Designing a nanobody against a glucose-specific EIIA domain

The target is the EIIA type-1 domain of the glucose-specific EIIBCA component of the Corynebacterium glutamicum phosphotransferase system. The site spans strands, loops and a helical stretch, mixing hydrophobic, polar and charged side chains.

Target sequence: DPIFAAGKLGPGIAIEPTGNTVVAPADATVILVQKSGHAVALRLESGVELLIHIGLDTVQLGGEGFKVHVERKQQVKAGDPLITFDPEFIRSKNLPLITPVVVSN

Starting nanobody: EVQLLESGGGEVQPGGSLRLSCAASGFTLVFYLTSWYRQAPGKQREWVSTINPFGNTKYAESVKGRFTISRDNAKNTLYLQMSSLRAEDTAVYYCAADSNDPGSGSIPSEEEYDYWGQGTLVTVKP

Predicted complex (target, then binder):
């Protein structure tokens, strides 16, 4: 299980990004876009809901280094861009880019 | 419309147990950092417990070992299981939700929470 106070991830699903753009993993509806652009939640056509959270503590950036391509209630197809981020900028702030994926159901 | 609605409060004898519920509507609770707070008469509201989207939990020292925060994602509901209750646990209990980064090691300040419930009263009899 995840460890809260240290910002560590326990056993679970996490992704190390290999690019700079989070894309929809399947056809989905956008159900949450975090105001500062560092997280997005989707409801997939299967009924699965998931949250994709880019990096750890990245809310501290206040939206700097993120470009959001979608809005709440938008329908997206697999592969559609959701959020583009600047990995070098984020790393320059000493924030990890490991990207947790939380499944709600 | 977004709503948090607490329930489960009531009167209980010292040493007793209660489970508080906080039902969320209009948003998916598990994607938020969620907390319980309490306010005793004449006192400032104080933090009790927090659970983040990853399942990490944190507790105030005064309740550690006696209270357990949890949630049921299918019911979109946050819980606080309270055991070994004492007179000093008498308070109105509030749930709150915040969309801030769940990887933070810090508890949000009260003004950072996006949503608050209206509260449920817990009275531990003398």
């Amino acid at each position: 299980d995840p460890i809260f106070a240290a910002g560590k991830l326990g056993p679970g699903i996490a992704i190390e990004p290999t690019g700079n753009t989070v894309v929809a993993p399947a056809d989905a509806t956008v159900i949450l876009v975090q105001k500062s652009g560092h997280a997005v939640a989707l409801r997939l056509e299967s009924g699965v809901e998931l949250l994709i959270h880019i990096g750890l503590d990245t809310v501290q950036l206040g939206g700097e280094g993120f470009k959001v391509h979608v809005e709440r209630k938008q329908q997206v197809k697999a592969g559609d861009p959701l959020i583009t981020f600047d990995p070098e900028f984020i790393r320059s702030k000493n924030l990890p880019l490991i990207t947790p994926v939380v499944v709600s159901n | 419309e977004v709503q948090l609605l607490e329930s489960g409060g009531g009167e209980v004898q010292p040493g007793g147990s209660l489970r508080l519920s906080c039902a969320a509507s209009g948003f998916t609770l598990v994607f938020y950092l969620t907390s319980w707070y309490r306010q005793a008469p004449g006192k400032q509201r104080e933090w009790v417990s927090t659970i983040n989207p990853f399942g990490n939990t944190k507790y105030a020292e005064s309740v550690k070992g006696r209270f357990t925060i949890s949630r049921d994602n299918a019911k979109n509901t946050l819980y606080l299981q309270m055991s070994s209750l004492r007179a000093e646990d008498t308070a109105v209990y509030y749930c709150a939700a915040d969309s801030n980064d769940p990887g933070s090691g810090s508890i949000p300040s009260e003004e950072e929470y996006d949503y608050w419930g209206q509260g449920t009263l817990v009275t531990v009899k003398p």

Residues are numbered sequentially along each chain, not by an antibody scheme. All mutations are in the binder, whose binding loops are CDR1, CDR2 and CDR3. Every structure and change in binding here comes from prediction, not measurement. Each variant is built on and compared with the template, the best design so far.

Problem 1. What does G103->P in CDR3 do to the starting nanobody?

Solution. Computed binding goes up, and this variant becomes the template. The starting nanobody has no reliable placement on the target, whereas P103 now rests against target V59 and Q60. Replacing flexible glycine with proline may both stiffen the loop and supply a nonpolar surface.

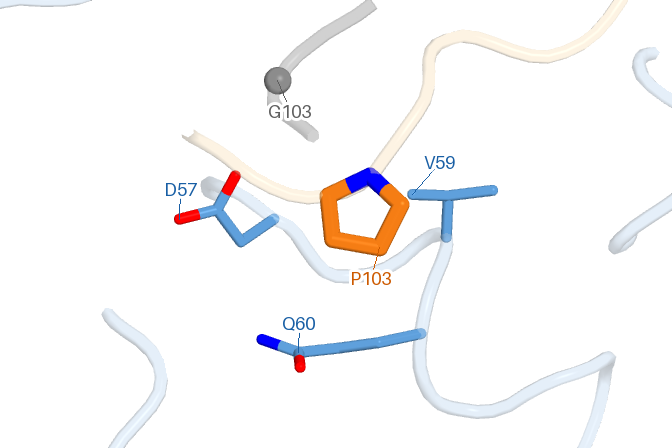
G103->P near target D57, V59 and Q60, with the old binder overlaid on the new pose (old side chain gray, new orange, target blue). Here and below, any dashes link polar atoms that lie close in one sampled model; the text follows the consensus of the predictions, so the two can differ.

Problem 2. How does V30->L + N52->W + D101->L, one mutation per CDR, fare?

Solution. It gives a predicted loss. In the template, V30 touches target S104, N52 has no stable partner, and D101 hydrogen-bonds to target H38 and H53. The variant's placement is uncertain. Leucine cannot make aspartate's side-chain bonds, which is one possible cause.

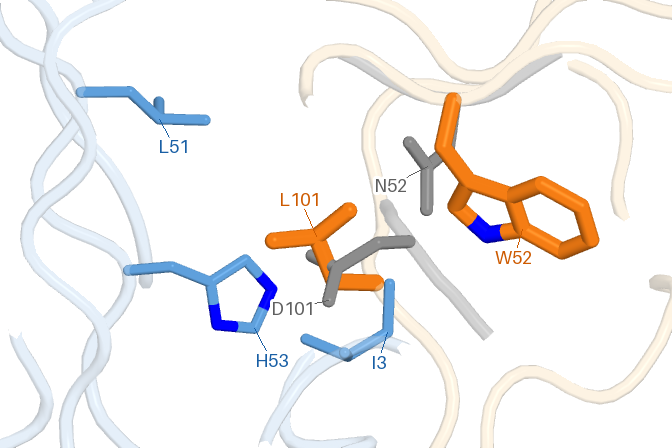
D101->L + N52->W with target I3, L51 and H53, the old binder overlaid on the new pose.

Problem 3. What follows from F54->L + N56->R + N100->Q in CDR2 and CDR3?

Solution. Computed binding is about level, so the template stays. L54 keeps phenylalanine's contacts with target L9, H53 and P100 but loses target V102. R56 adds a salt bridge to target D57, and Q100 still bonds to target S36. However, binder D101 loses its histidine bonds, perhaps offsetting the new bridge.

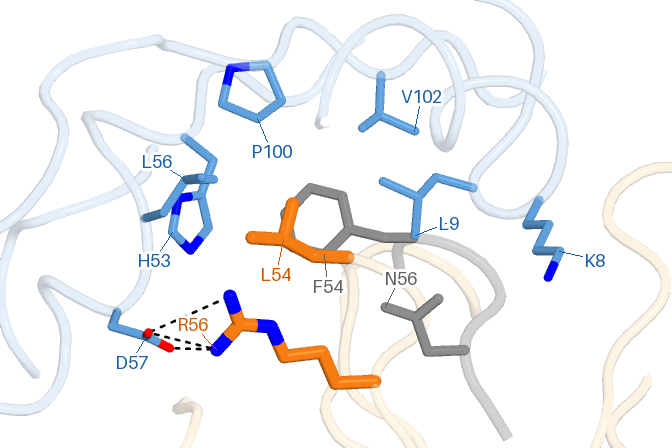
F54->L + N56->R with target K8, L9, H53, D57, P100 and V102.

Problem 4. What about F54->L + N56->R + S104->R, in the same loops?

Solution. Again, little change is predicted, and the template stands. Both arginines form salt bridges with target D57, which binder S104 previously met through its backbone. Meanwhile, L54 covers less than F54 did, and P103 leaves target V59 and Q60. Added charge pairing and lost packing may cancel.

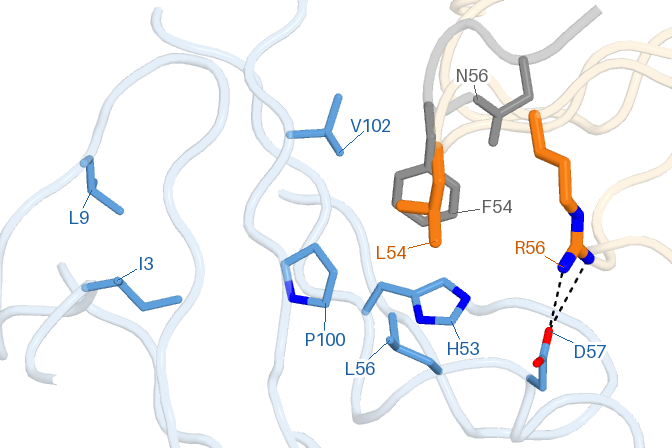
F54->L + N56->R with target L9, H53, D57, P100 and V102.

Problem 5. How does T34->S + P102->A, in CDR1 and CDR3, compare?

Solution. This is a predicted gain, and both mutations carry forward. Before and after, binder position 34 has no lasting contact and position 102 only grazes target D57 and V59. Elsewhere, binder P53 settles against target L51, so the benefit may be indirect, through loop shape.

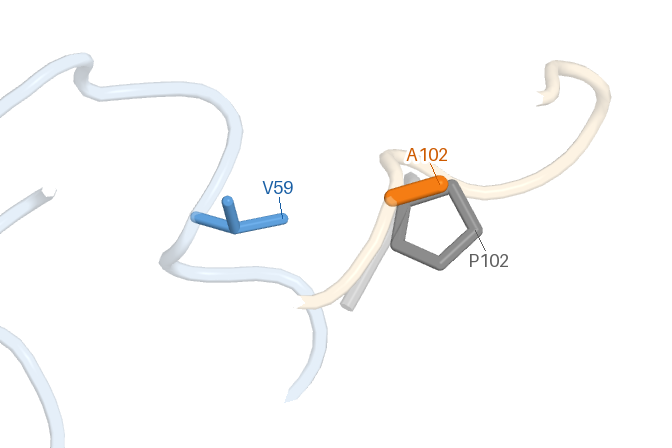
P102->A near target V59.

Problem 6. What is the effect of T28->H + F54->N + A102->L, across all three loops?

Solution. Computed binding goes down sharply, and no dependable pose remains. The template's T28 hydrogen-bonds to target E49, and F54 lies against target H53, P100 and V102. Polar asparagine probably suits that largely nonpolar patch poorly, though either bulkier replacement could also interfere.

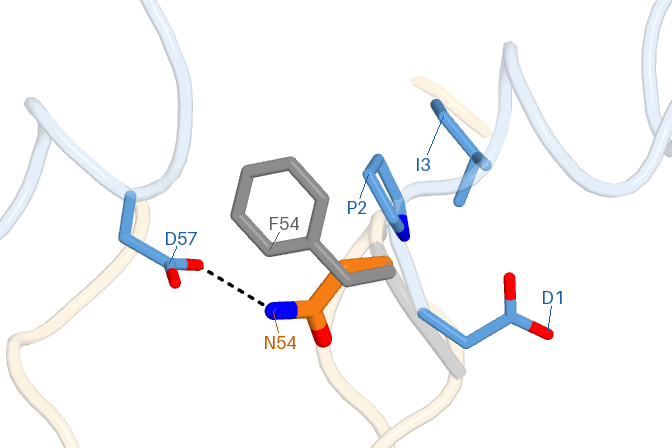
F54->N with target D1, P2, I3 and D57, the old binder overlaid on the new pose.

Problem 7. Where does F31->V + F54->H + D101->T, again one per loop, lead?

Solution. To a large predicted loss, with the placement in doubt. In the template, F31 fills a mostly hydrophobic pocket of target I31, A41, E49, L50, L51, V102 and S104. Valine may be too small there, but the variant also replaces F54 and the histidine-bonding D101, so the cause is not isolated.

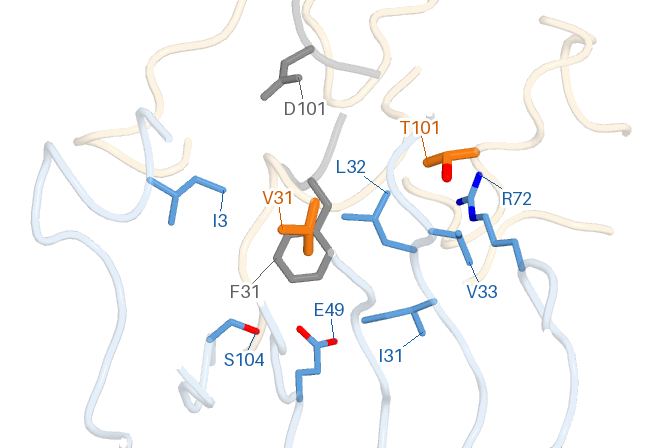
F31->V + D101->T with target I31, L32, V33, E49 and S104.

Problem 8. What happens with F54->L + N56->R + S104->P in CDR2 and CDR3?

Solution. Computed binding goes up, making this the template. L54 holds target H53 and P100 while releasing target V102, and R56 forms a salt bridge to target D57 where asparagine had no steady partner. P104 trades serine's hydrogen bonds to target D57 for packing against target D57 and Q60. The same CDR2 pair brings no net gain in variants 3 and 4, so the proline or the updated template probably matters.

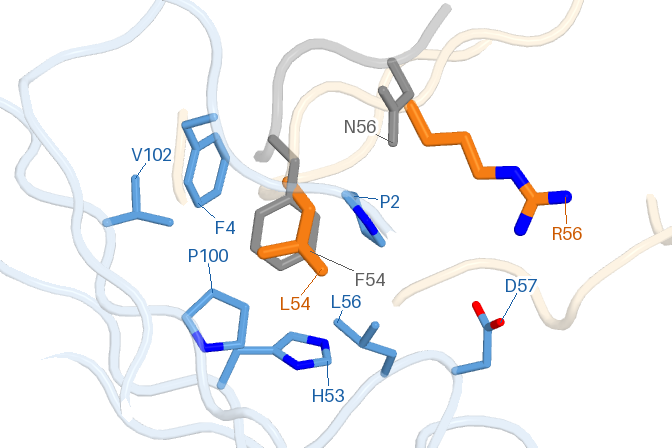
F54->L + N56->R with target H53, L56, D57, P100 and V102.

Problem 9. How does F31->L + L54->T + D98->E, spanning the three loops, perform?

Solution. The predicted loss is large, and the pose becomes unreliable. The mutations remove the ring of F31, shorten L54 beside target H53 and P100, and lengthen D98, which pairs with target K35. Even related side chains may have the wrong shape or reach.

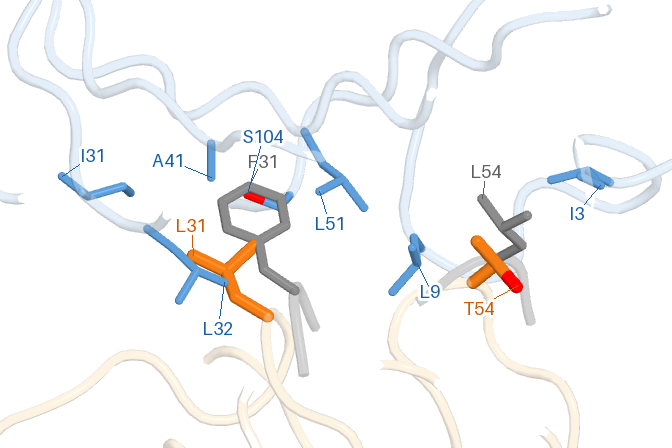
F31->L + L54->T with target L9, I31, A41, L51 and S104.

Problem 10. What comes of P53->W + E112->Q + D114->Q in CDR2 and CDR3?

Solution. Computed binding drops steeply, with no trustworthy placement. In the template, P53 touches target L51, while the E112 backbone and D114 carboxylate engage target K35. Tryptophan may crowd the interface, and neutral glutamine cannot keep the salt bridge.

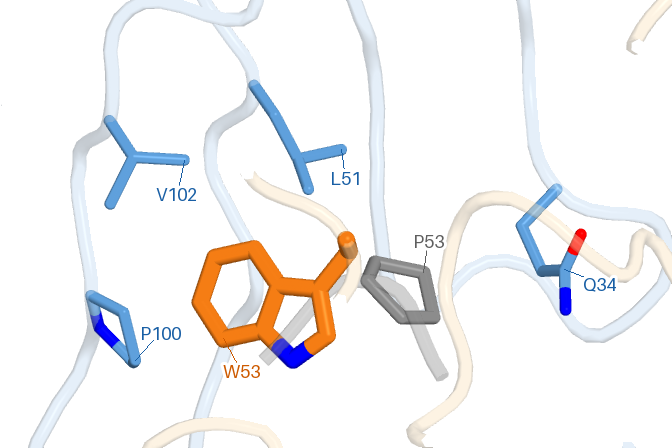
P53->W with target Q34, L51, P100 and V102.

Problem 11. And F31->Y + P53->V + D101->M, one in each loop?

Solution. A large loss is predicted, and the pose is unresolved. Tyrosine adds a hydroxyl to the ring in the hydrophobic pocket, valine replaces the proline against target L51, and methionine lacks the carboxylate that meets target H38 and H53. Any of these could contribute.

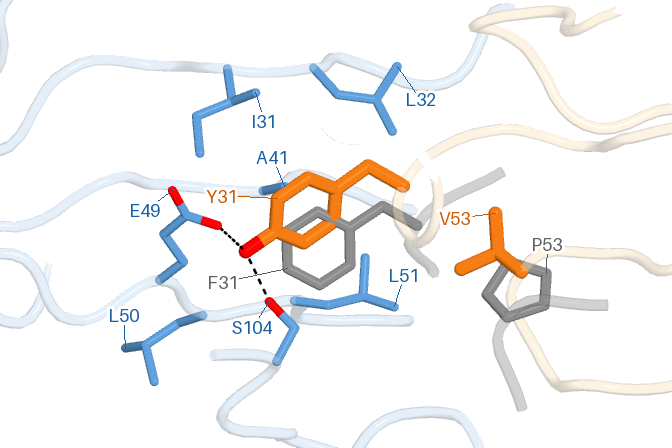
F31->Y + P53->V with target I31, A41, E49, L50, L51 and S104.

Problem 12. What does V30->S in CDR1 do alone?

Solution. Computed binding goes down. Valine sits against target S104, which serine only brushes, and neighboring binder F31 loses target V102. New backbone bonds to target Q34 apparently do not compensate. On this template, valine may help seat CDR1.

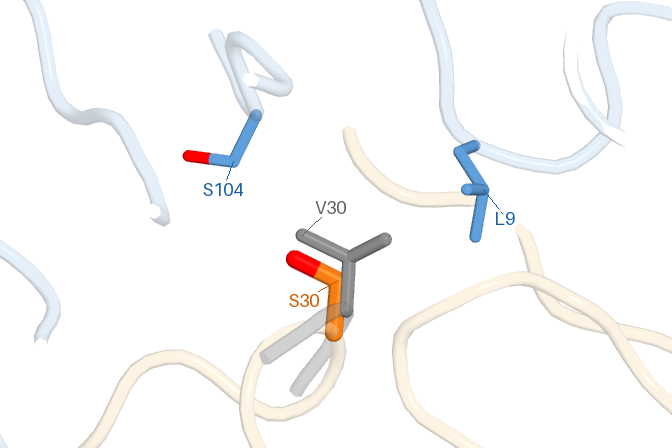
V30->S near target L9 and S104.

Problem 13. How does L29->I + K58->N + S106->V, one per CDR, turn out?

Solution. There is a slight predicted gain, and it becomes the template. None of these positions holds a steady target contact before or after. Binder P103 regains target V59, but the contacts do not reveal which mutation helps.

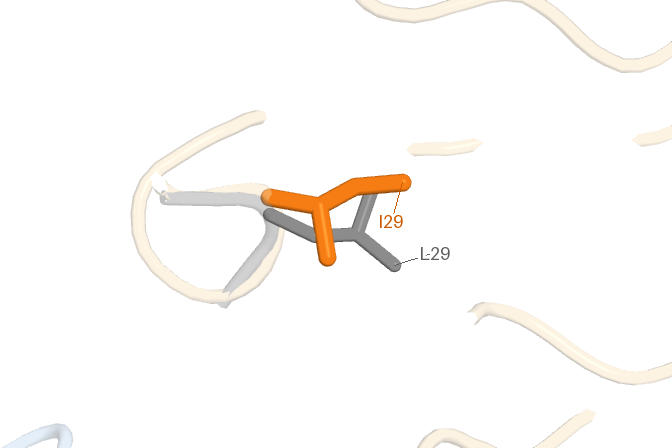
L29->I, with no target residue near enough to draw.

Problem 14. What results from D98->L + N100->F + E110->A, all in CDR3?

Solution. Computed binding falls a long way. L98 gives up the salt bridge to target K35, and F100 still touches that lysine but loses the hydrogen bond to target S36. Position 110 has no stable contact either way. The backbone bond from binder S99 to target K35 also goes, as does some packing by P103 and P104, suggesting that the loop loosens.

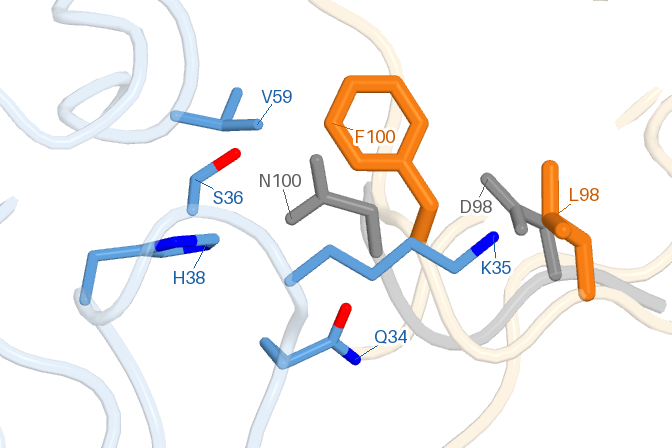
N100->F + D98->L with target Q34, K35, S36, H38 and V59.

Problem 15. What does V30->S in CDR1 do on the current template?

Solution. Predicted binding is essentially unchanged, and valine stays. Serine again only skims target S104, while binder N100 gains target V59 and P104 loses target D57. Set beside variant 12, this suggests that valine's value depends on its surroundings.

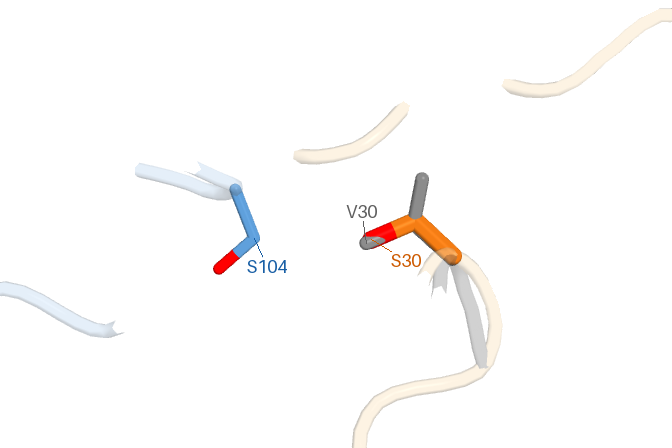
V30->S near target S104.

Problem 16. How does T28->N + S99->Q + E112->W, in CDR1 and CDR3, fare?

Solution. It brings a large predicted loss and no settled pose. The template's T28 bonds to target E49, and S99 and E112 hold target K35 through their backbones. Backbone bonds can survive substitution, but larger side chains may distort the loop that presents them.

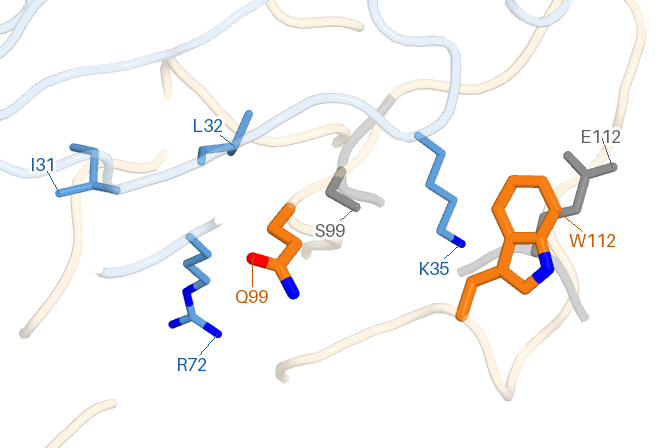
S99->Q + E112->W with target I31, L32, K35 and R72.

Problem 17. What about T28->K + F31->H + N100->Y, in the same two loops?

Solution. Computed binding goes far down, leaving the placement unclear. Polar histidine replaces the pocket-filling phenylalanine, and the residues that bond to target E49 and S36 both grow much larger. Packing and hydrogen bonding may suffer together.

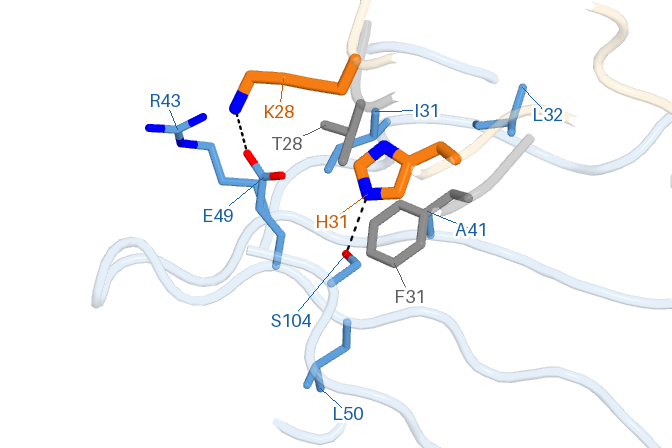
F31->H + T28->K with target I31, A41, R43, E49, L50 and S104.

Problem 18. What follows from F31->Y + D98->K + N100->Q in CDR1 and CDR3?

Solution. The outcome is a large predicted loss. Y31 stays in the pocket and hydrogen-bonds to target E49 and S104, but binder T28 and V30 lose those partners. Q100 bonds to the backbone of target K35 instead of to target S36. K98 loses the salt bridge and may repel target K35. New hydrogen bonds can come at the expense of existing ones.

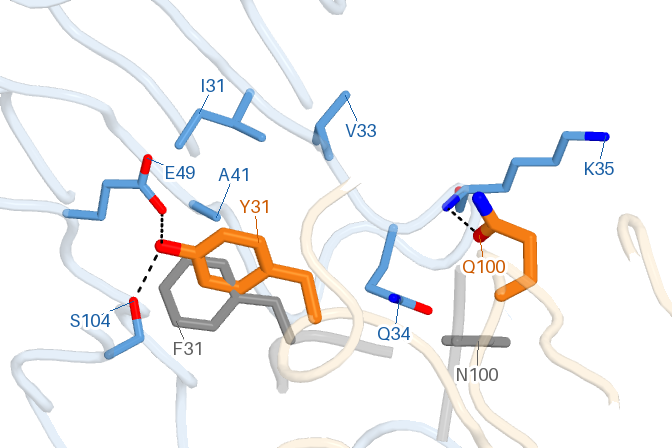
F31->Y + N100->Q with target I31, Q34, K35, A41, E49 and S104.

Problem 19. How does I29->L + D98->L + P104->R, in CDR1 and CDR3, compare?

Solution. Computed binding holds roughly steady, and the template is kept. Position 29 still lacks a stable contact. L98 leans on target K35 without a salt bridge, while R104 adds one to target D57. These effects may balance, and the acid at binder position 98 appears dispensable in this setting.

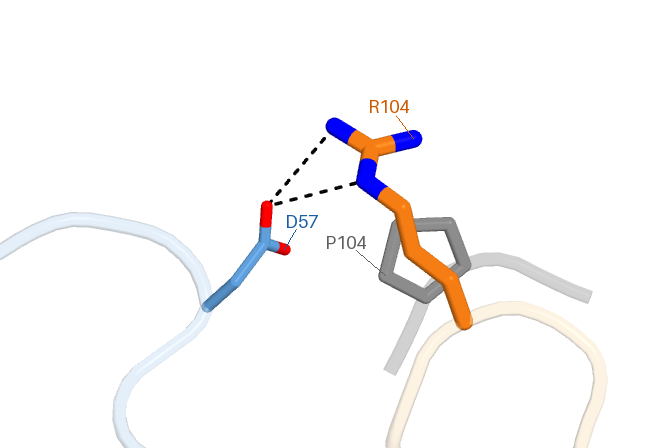
P104->R near target D57.

The best design is variant 13, carrying L29->I + T34->S + F54->L + N56->R + K58->N + P102->A + G103->P + S104->P + S106->V. Its predicted gain over the start is large, and its interface is modelled with moderate confidence.

Final sequence: EVQLLESGGGEVQPGGSLRLSCAASGFTIVFYLSSWYRQAPGKQREWVSTINPLGRTNYAESVKGRFTISRDNAKNTLYLQMSSLRAEDTAVYYCAADSNDAPPGVIPSEEEYDYWGQGTLVTVKP

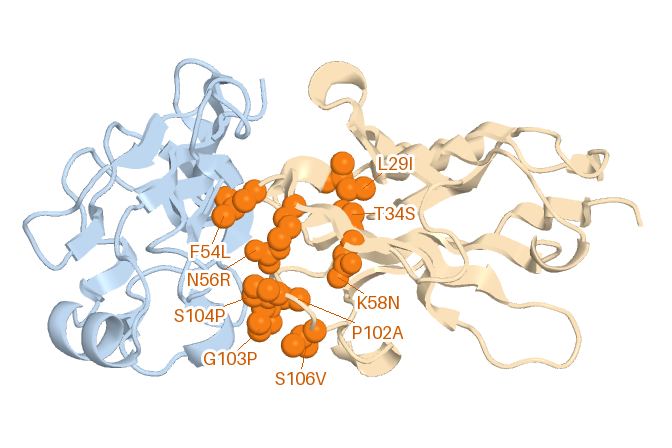
The final complex, with the target pale blue, the binder pale orange and side chains that differ from the start as orange spheres.

The predictions favor a hydrophobic center with polar contacts around it. Binder F31 fills the pocket around target I31, A41 and L51, flanked by T28 bonding to target E49, V30 against target S104 and Y32 against target L32. In CDR2, they favor leucine or phenylalanine at position 54, against target H53 and P100, and accept arginine at 56 opposite target D57.

In CDR3, the favored arrangement has D101 facing target H38 and H53, an amide at position 100 bonding to target S36, and prolines at 103 and 104 along target D57, V59 and Q60. Target K35 is held by the acids D98 and D114 and the backbones of S99 and E112.

The predictions discourage replacing binder F31 or D101, putting polar residues at 54, and adding aromatic bulk at 53, 100 or 112. These cautions come from combined mutations, so each is an inference. Only proline at 103 shows a predicted gain in isolation.